# Side-chain swaps in a minibinder against a polyketide cyclase

The target was a polyketide cyclase from Pseudomonadota, and the sequence used may represent one domain of the protein. The site comprised a stretch of helix near the C-terminus and several neighbouring loops rich in glycine, proline and other nonpolar residues.

Target sequence: MGNMNLKIQRDFDFPIARVWDVLGDFGNIGWGAPGIQVDQIGTGPGMTRRLHMPGMEPIDEVLEAIDHSARRFSYTIPRGMPMPITNYRAEVELESLGDDRCRVHWGAVGDATGDFTGEQAAEILNGAYAQMLDALNAHLSQG

Starting binder sequence: DKIEVVGFLLGMAKNLLKEAIKIEKKEKKNGKDNKKTEKIIKFLEKVAEKFLKIALKILKEMQ

This is the structural model for those sequences.
Amino acid sequence: MGNMNLKIQRDFDFPIARVWDVLGDFGNIGWGAPGIQVDQIGTGPGMTRRLHMPGMEPIDEVLEAIDHSARRFSYTIPRGMPMPITNYRAEVELESLGDDRCRVHWGAVGDATGDFTGEQAAEILNGAYAQMLDALNAHLSQG
Amino acid sequence: DKIEVVGFLLGMAKNLLKEAIKIEKKEKKNGKDNKKTEKIIKFLEKVAEKFLKIALKILKEMQ
Repeated sequence: MGNMNLKIQRDFDFPIARVWDVLGDFGNIGWGAPGIQVDQIGTGPGMTRRLHMPGMEPIDEVLEAIDHSARRFSYTIPRGMPMPITNYRAEVELESLGDDRCRVHWGAVGDATGDFTGEQAAEILNGAYAQMLDALNAHLSQG
Repeated sequence: DKIEVVGFLLGMAKNLLKEAIKIEKKEKKNGKDNKKTEKIIKFLEKVAEKFLKIALKILKEMQ
């Protein structure tokens, strides 16, 4: 187990099935990275969503496992991680809060790189997660 | 949409700079090794600058 650990949660005022339709479609990340070119390589566990950041090396996010009945998936970032973290592994799981609400649980482990502590790396990651969850809420509010 | 890409890049830069400020304040309070703190701050600022330069380039291309 690495020295970087993060677990966050956020409630959404949308049915769990609506939120899972977005999050469980691993290859479709445009809601969270609008305008970024994404290549989907493969399908199901082992598939890669490759994000082409302008002027940077691509970020490869690889689906490790997905369970649609549990509304849970896990993924890694073996290449292109822009934050000071290596051996990154994350898990996303949804929890129903009734017919019209749900909770997204998002956790990650990894190793802080360079002179960063695990806590510092986790706080940087927390900021990125907050940005993604804000984008998710905006996306759901449009549709 | 190019403006959406700019917004995403600015968000990334903001996150990095907010963390840099937080680290600087915390390490000054603790009296820790300023050389290590400077390296961490410089790294975060350098990555944030990269995002800002790309965003600016896109904005220029929209004019």

The binder had 63 residues and met the target with two helices. Helix 1 ran from the target loop around P34 along the target helix spanning Q120 to Q131. Helix 2 lay against the target loops carrying D115 and F116, and P54 to M56.

All structures and binding effects described here were computed, not measured. Each variant carried a single swap in the binder and was compared with the incumbent, the best design up to that point.

## V5->M

For the V5->M variant, predicted binding persisted essentially unchanged. In helix 1, valine had rested against target G35, and the longer methionine also reached target I36. Elsewhere, binder K50 lost its contact with target M56. The added reach brought no net benefit, and valine was kept.

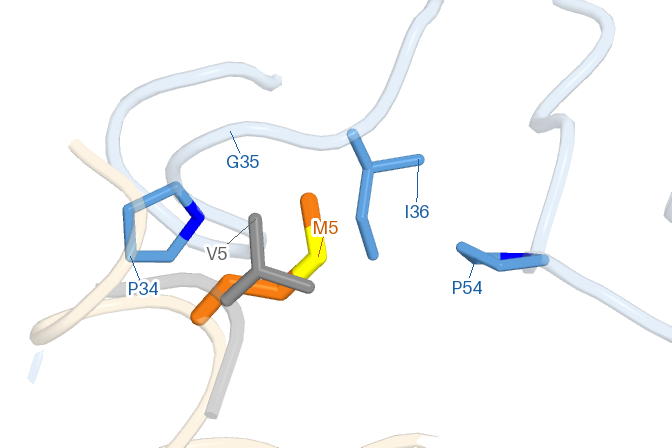
V5->M beside target P34, G35, I36 and P54, with the old side chain in gray, the new one in orange and target residues in blue. Here and below, any dashes link polar atoms that lie close in one sampled model; the description keeps to bonds found in a majority of the models.

## I40->V

The prediction was that I40->V left binding about where it had been. Both side chains packed against target D115 and F116 from helix 2, although binder K50 again drew away from target M56. Isoleucine's extra carbon appeared dispensable, but removing it offered no advantage, so I40 stayed.

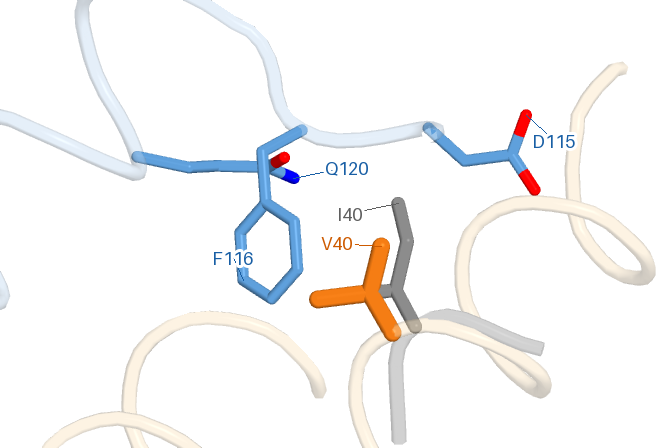
I40->V with target D115, F116 and Q120.

## E19->K

The E19->K variant's modelled binding underperformed the incumbent's. The helix 1 glutamate had lain against target E123 and I124, placing its negative charge close to that of E123. Lysine might have been expected to relieve the repulsion, but the variant could not be placed reliably on the target, so the cause of the decline remained uncertain. One possibility was that lysine repelled binder K22, which already formed a salt bridge with target E123. The swap was dropped.

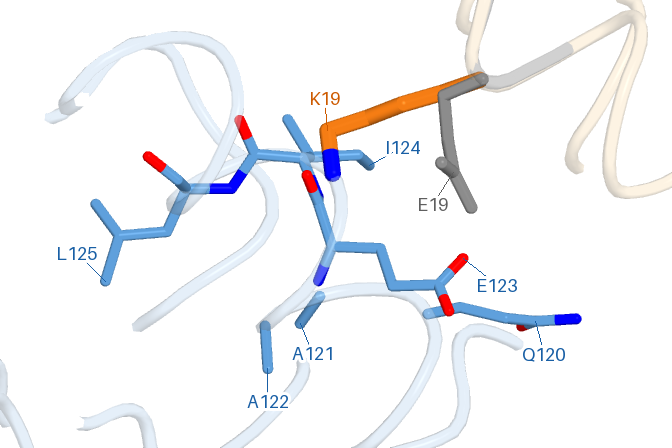
E19->K, laid onto the earlier design's pose, with target residues Q120 through L125.

## I54->T

The predicted grip of the I54->T variant neither tightened nor loosened appreciably. In helix 2, isoleucine had packed against target P54. Threonine is similarly branched but smaller and more polar. Its contacts could not be assigned because the modelled arrangement was uncertain, making this only tentative evidence of tolerance. The incumbent was retained.

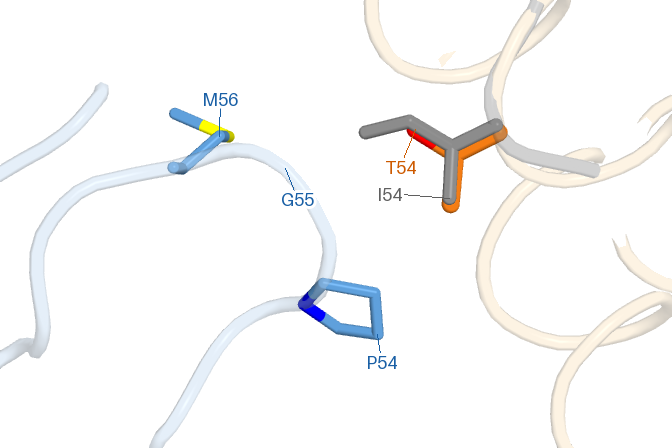
I54->T near target P54, G55 and M56.

## L44->F

For the L44->F variant, binding probably deteriorated, according to the prediction. Leucine had packed against target F116, alongside its helix 2 neighbours I40 and F43. No dependable binding geometry emerged with phenylalanine. A larger, rigid ring may have crowded this nonpolar cluster, although that was only an inference. L44 was kept.

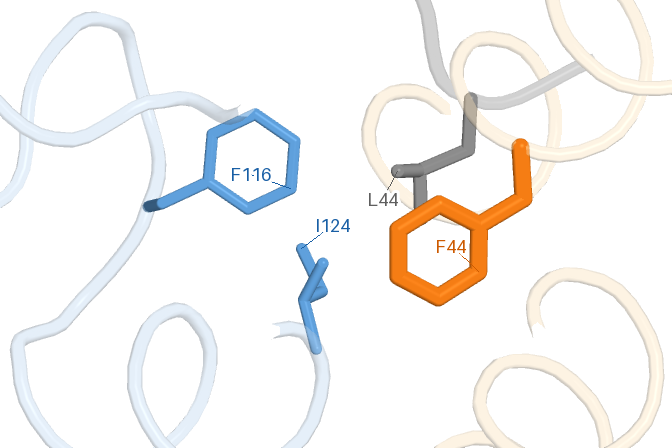
L44->F with target F116 and I124.

## F8->L

The calculations indicated that F8->L strengthened binding greatly. In helix 1, phenylalanine had lain against target A33, with its backbone hydrogen-bonded to target Q131. Leucine instead packed against target I36 and M53. Its neighbours also found new partners: binder V5 reached target I36 and P54, and binder M12 reached target M53.

The backbone hydrogen bonds from binder positions 8 and 12 to target Q131 disappeared, as did the contact between binder K50 and target M56. The smaller, branched side chain apparently let helix 1 settle against a nonpolar patch, which outweighed those losses. This variant became the incumbent.

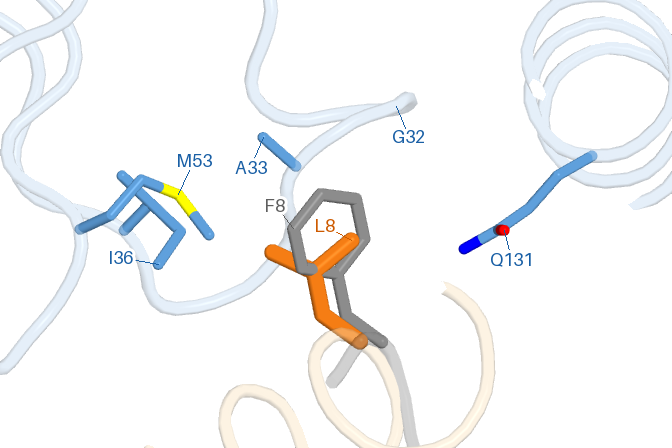
F8->L among target G32, A33, I36, M53 and Q131.

## L8->Q

The L8->Q variant's predicted binding fell far below the incumbent's. Leucine had engaged target I36 and M53, whereas the glutamine variant yielded no trustworthy model of the complex. Glutamine is of broadly similar size but ends in a polar amide, which would be costly to bury against these side chains. The result suggested that position 8 needed nonpolar character as well as a suitable size, and leucine remained.

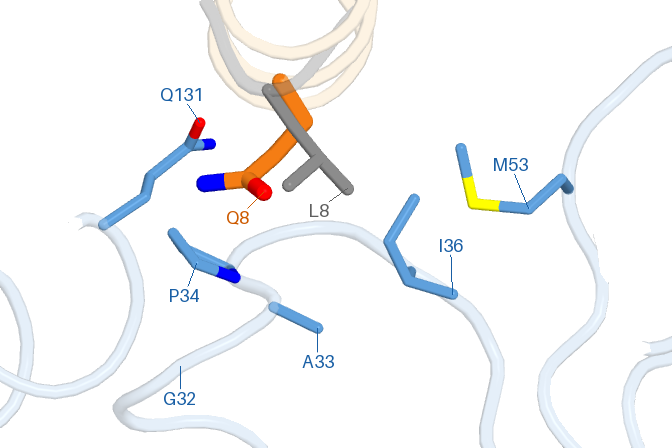
L8->Q with target G32, A33, P34, I36, M53 and Q131.

## I58->F

The modelled grip of the I58->F variant loosened sharply. In the incumbent, this isoleucine near the end of helix 2 packed against target P54. The variant's position on the target was unresolved, so no specific clash could be identified. The aromatic ring may have been too bulky to sit beside the proline loop. The swap was rejected.

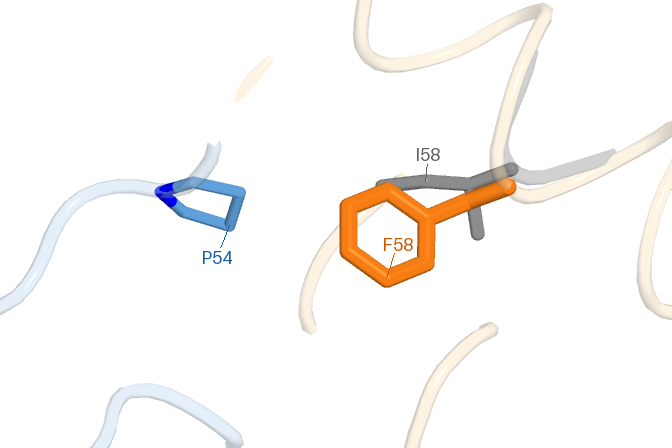
I58->F beside target P54.

## K39->R

For the K39->R variant, predicted binding improved. The helix 2 lysine had only grazed target D115, whereas arginine formed a salt bridge with it. Since both residues are positively charged, the gain probably came from geometry: arginine reaches slightly farther, and its flat guanidinium group pairs well with a carboxylate. The swap joined L8 in the new incumbent.

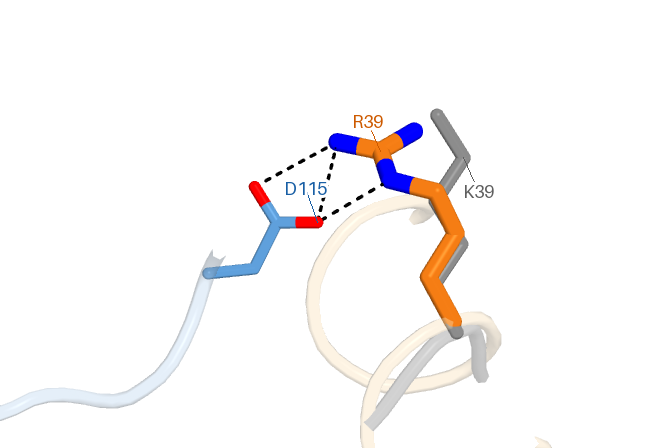
K39->R with target D115.

## F51->Y

The prediction was that F51->Y strengthened binding. Tyrosine preserved the packing that phenylalanine had made against target M56 from helix 2, and on helix 1 the backbone of binder G11 gained a hydrogen bond to target Q131. No partner was identified for the added hydroxyl, so the benefit may have been indirect, perhaps through a small shift in how the binder sat. Y51 was carried forward with L8 and R39.

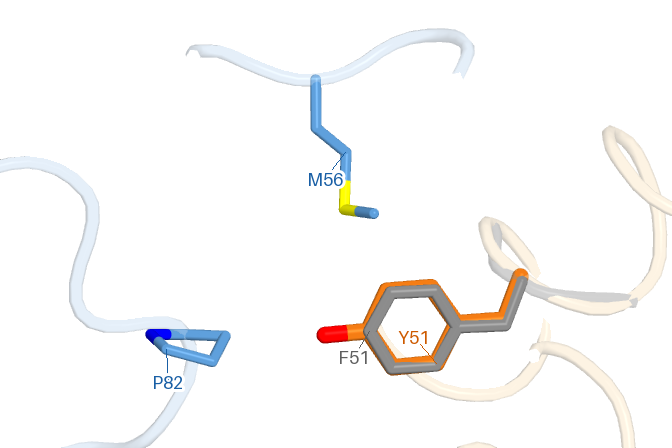
F51->Y near target M56 and P82.

## K50->R

The K50->R variant's computed binding paralleled the incumbent's. In helix 2, lysine had made only marginal contact with target G55 and M56. Arginine donated a hydrogen bond to the backbone of target G55, but such a bond, if exposed, competes with water and may add little. Unlike the same swap at position 39, this one produced no salt bridge. K50 was retained.

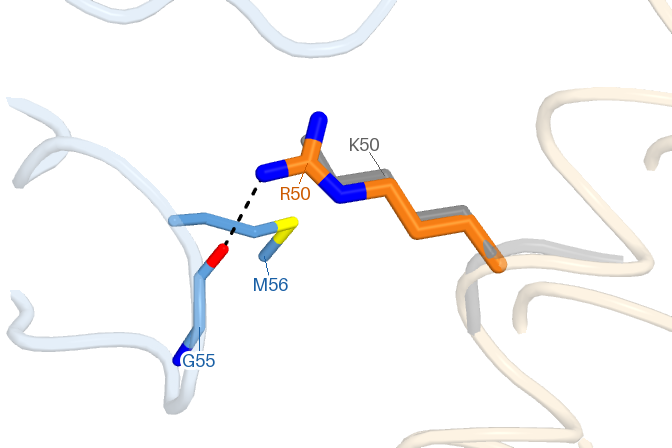
K50->R with target G55 and M56.

## L8->Y

The predicted grip of the L8->Y variant loosened. Tyrosine kept leucine's contacts with target I36 and M53 and added target A33, while binder M12 reached target P82 and binder I54 reached target M56. However, the hydrogen bond from binder G11 to target Q131 was lost, along with the packing of binder E19 against target E123.

New contacts therefore did not guarantee a better fit. Taken with the phenylalanine and glutamine results, this suggested that position 8 suited a compact aliphatic side chain better than a ring or an amide. Leucine stayed.

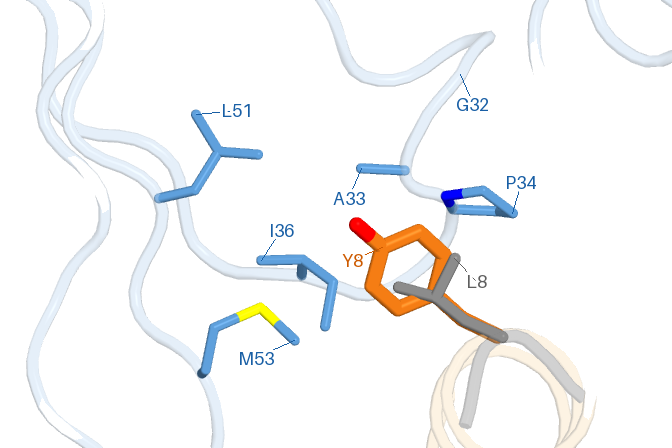
L8->Y among target G32, A33, P34, I36, L51 and M53.

## E4->N

For the E4->N variant, binding probably persisted unchanged, as modelled. Near the start of helix 1, the shorter, neutral asparagine lay against target P34 just as glutamate had. The hydrogen bond to target Q131 moved from the backbone of binder G11 to that of L8, and binder K26 regained a salt bridge with target E119 seen in the starting design. These rearrangements gave no net gain, and the swap was not adopted.

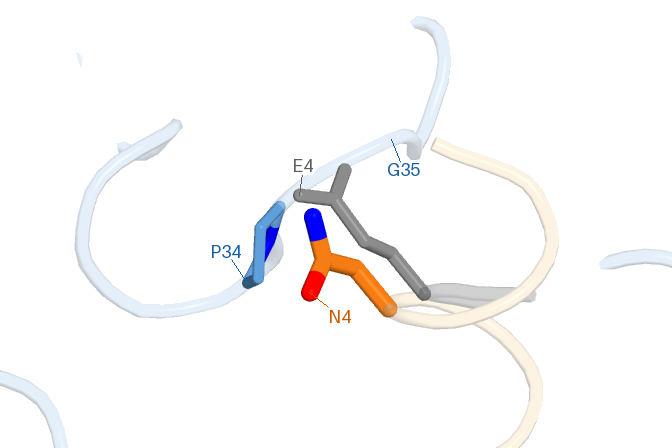
E4->N beside target P34 and G35.

## E4->Q

The calculations indicated that E4->Q left binding much the same. Glutamine preserved glutamate's length and its contact with target P34 while removing the charge, which thus appeared unimportant. The hydrogen bond between binder G11 and target Q131 was lost without evident cost, suggesting that this bond alone did not explain the earlier gain from Y51. The incumbent stood.

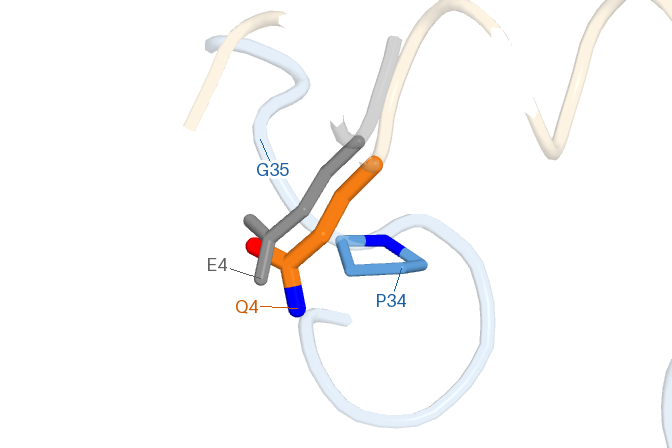
E4->Q beside target P34 and G35.

## E4->D

The E4->D variant's predicted binding matched the incumbent's closely. Aspartate kept the negative charge on a shorter side chain and still touched target P34, with no contact changes elsewhere. Among these polar residues, neither length nor charge seemed to matter at position 4. Glutamate was kept.

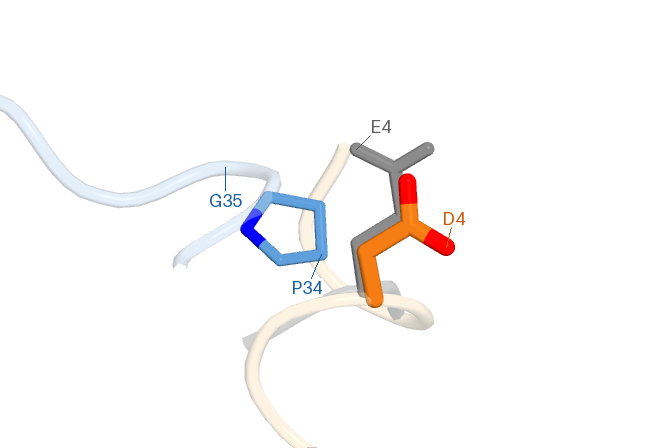
E4->D beside target P34 and G35.

## I54->Q

The modelled grip of the I54->Q variant was neither clearly tighter nor looser. Isoleucine by then packed against target P54 and G55, and glutamine did likewise, while binder E19 lost its packing against target E123. In agreement with the less certain threonine result, position 54 appeared to accept a polar residue, perhaps because it was partly exposed. I54 was retained.

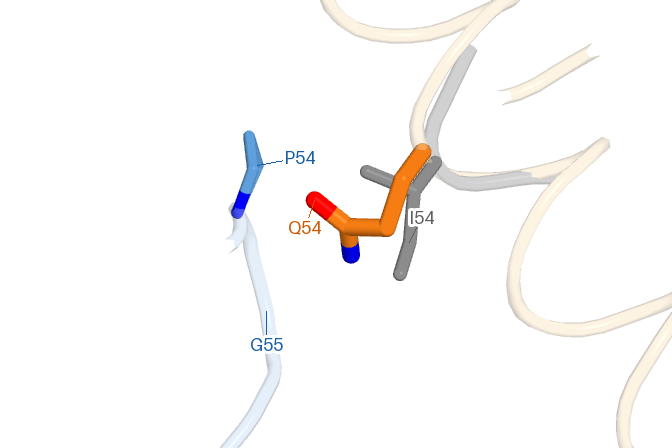
I54->Q with target P54 and G55.

## D1->S

For the D1->S variant, predicted binding remained about the same. At the binder's N-terminus, just ahead of helix 1, both aspartate and serine only brushed target G35. The hydrogen bond from binder G11 to target Q131 again disappeared with little consequence. This peripheral residue seemed to contribute little, and the swap was not taken up.

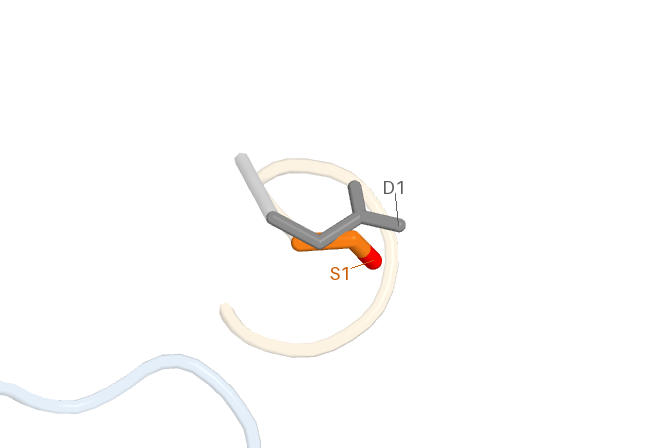
D1->S, with no target residue near enough to be drawn.

## The design carrying F8->L, K39->R and F51->Y

The best design overall combined these three swaps. It was predicted to bind far better than the starting design, and its interface was modelled with confidence.

Final binder sequence: DKIEVVGLLLGMAKNLLKEAIKIEKKEKKNGKDNKKTERIIKFLEKVAEKYLKIALKILKEMQ

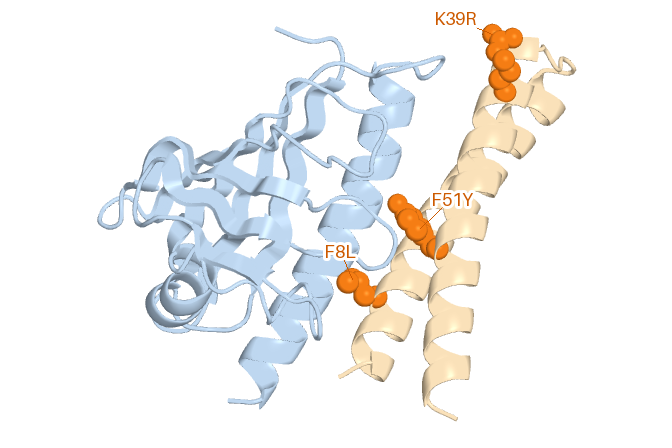
The final complex, with the target in pale blue, the binder in pale orange and the side chains that differ from the start as orange spheres.

## What this target wants from a binder

The predictions favored, above all, a compact nonpolar side chain at binder position 8. Leucine there packed against target I36 and M53, supported by binder V5 and M12. On helix 2, they favored arginine at 39 to pair with target D115, and tyrosine at 51 against target M56. Binder I40, F43 and L44 formed a nonpolar cluster on target F116, with valine also acceptable at 40.

Along the target helix, binder N15 hydrogen-bonded to the backbone of I124, binder K22 paired with E123, and binder I23 rested on Q120, although none of these binder positions was varied. Positions 1, 4, 5, 50 and 54 tolerated the swaps tried without a predicted gain.

The predictions disfavored glutamine or an aromatic ring at position 8, phenylalanine in place of the aliphatic residues at 44 and 58, and lysine at 19, despite the nearby negative charge on target E123. Overall, they favored side chains that fitted the target's nonpolar loops and a well-placed salt bridge over added bulk or extra contacts alone.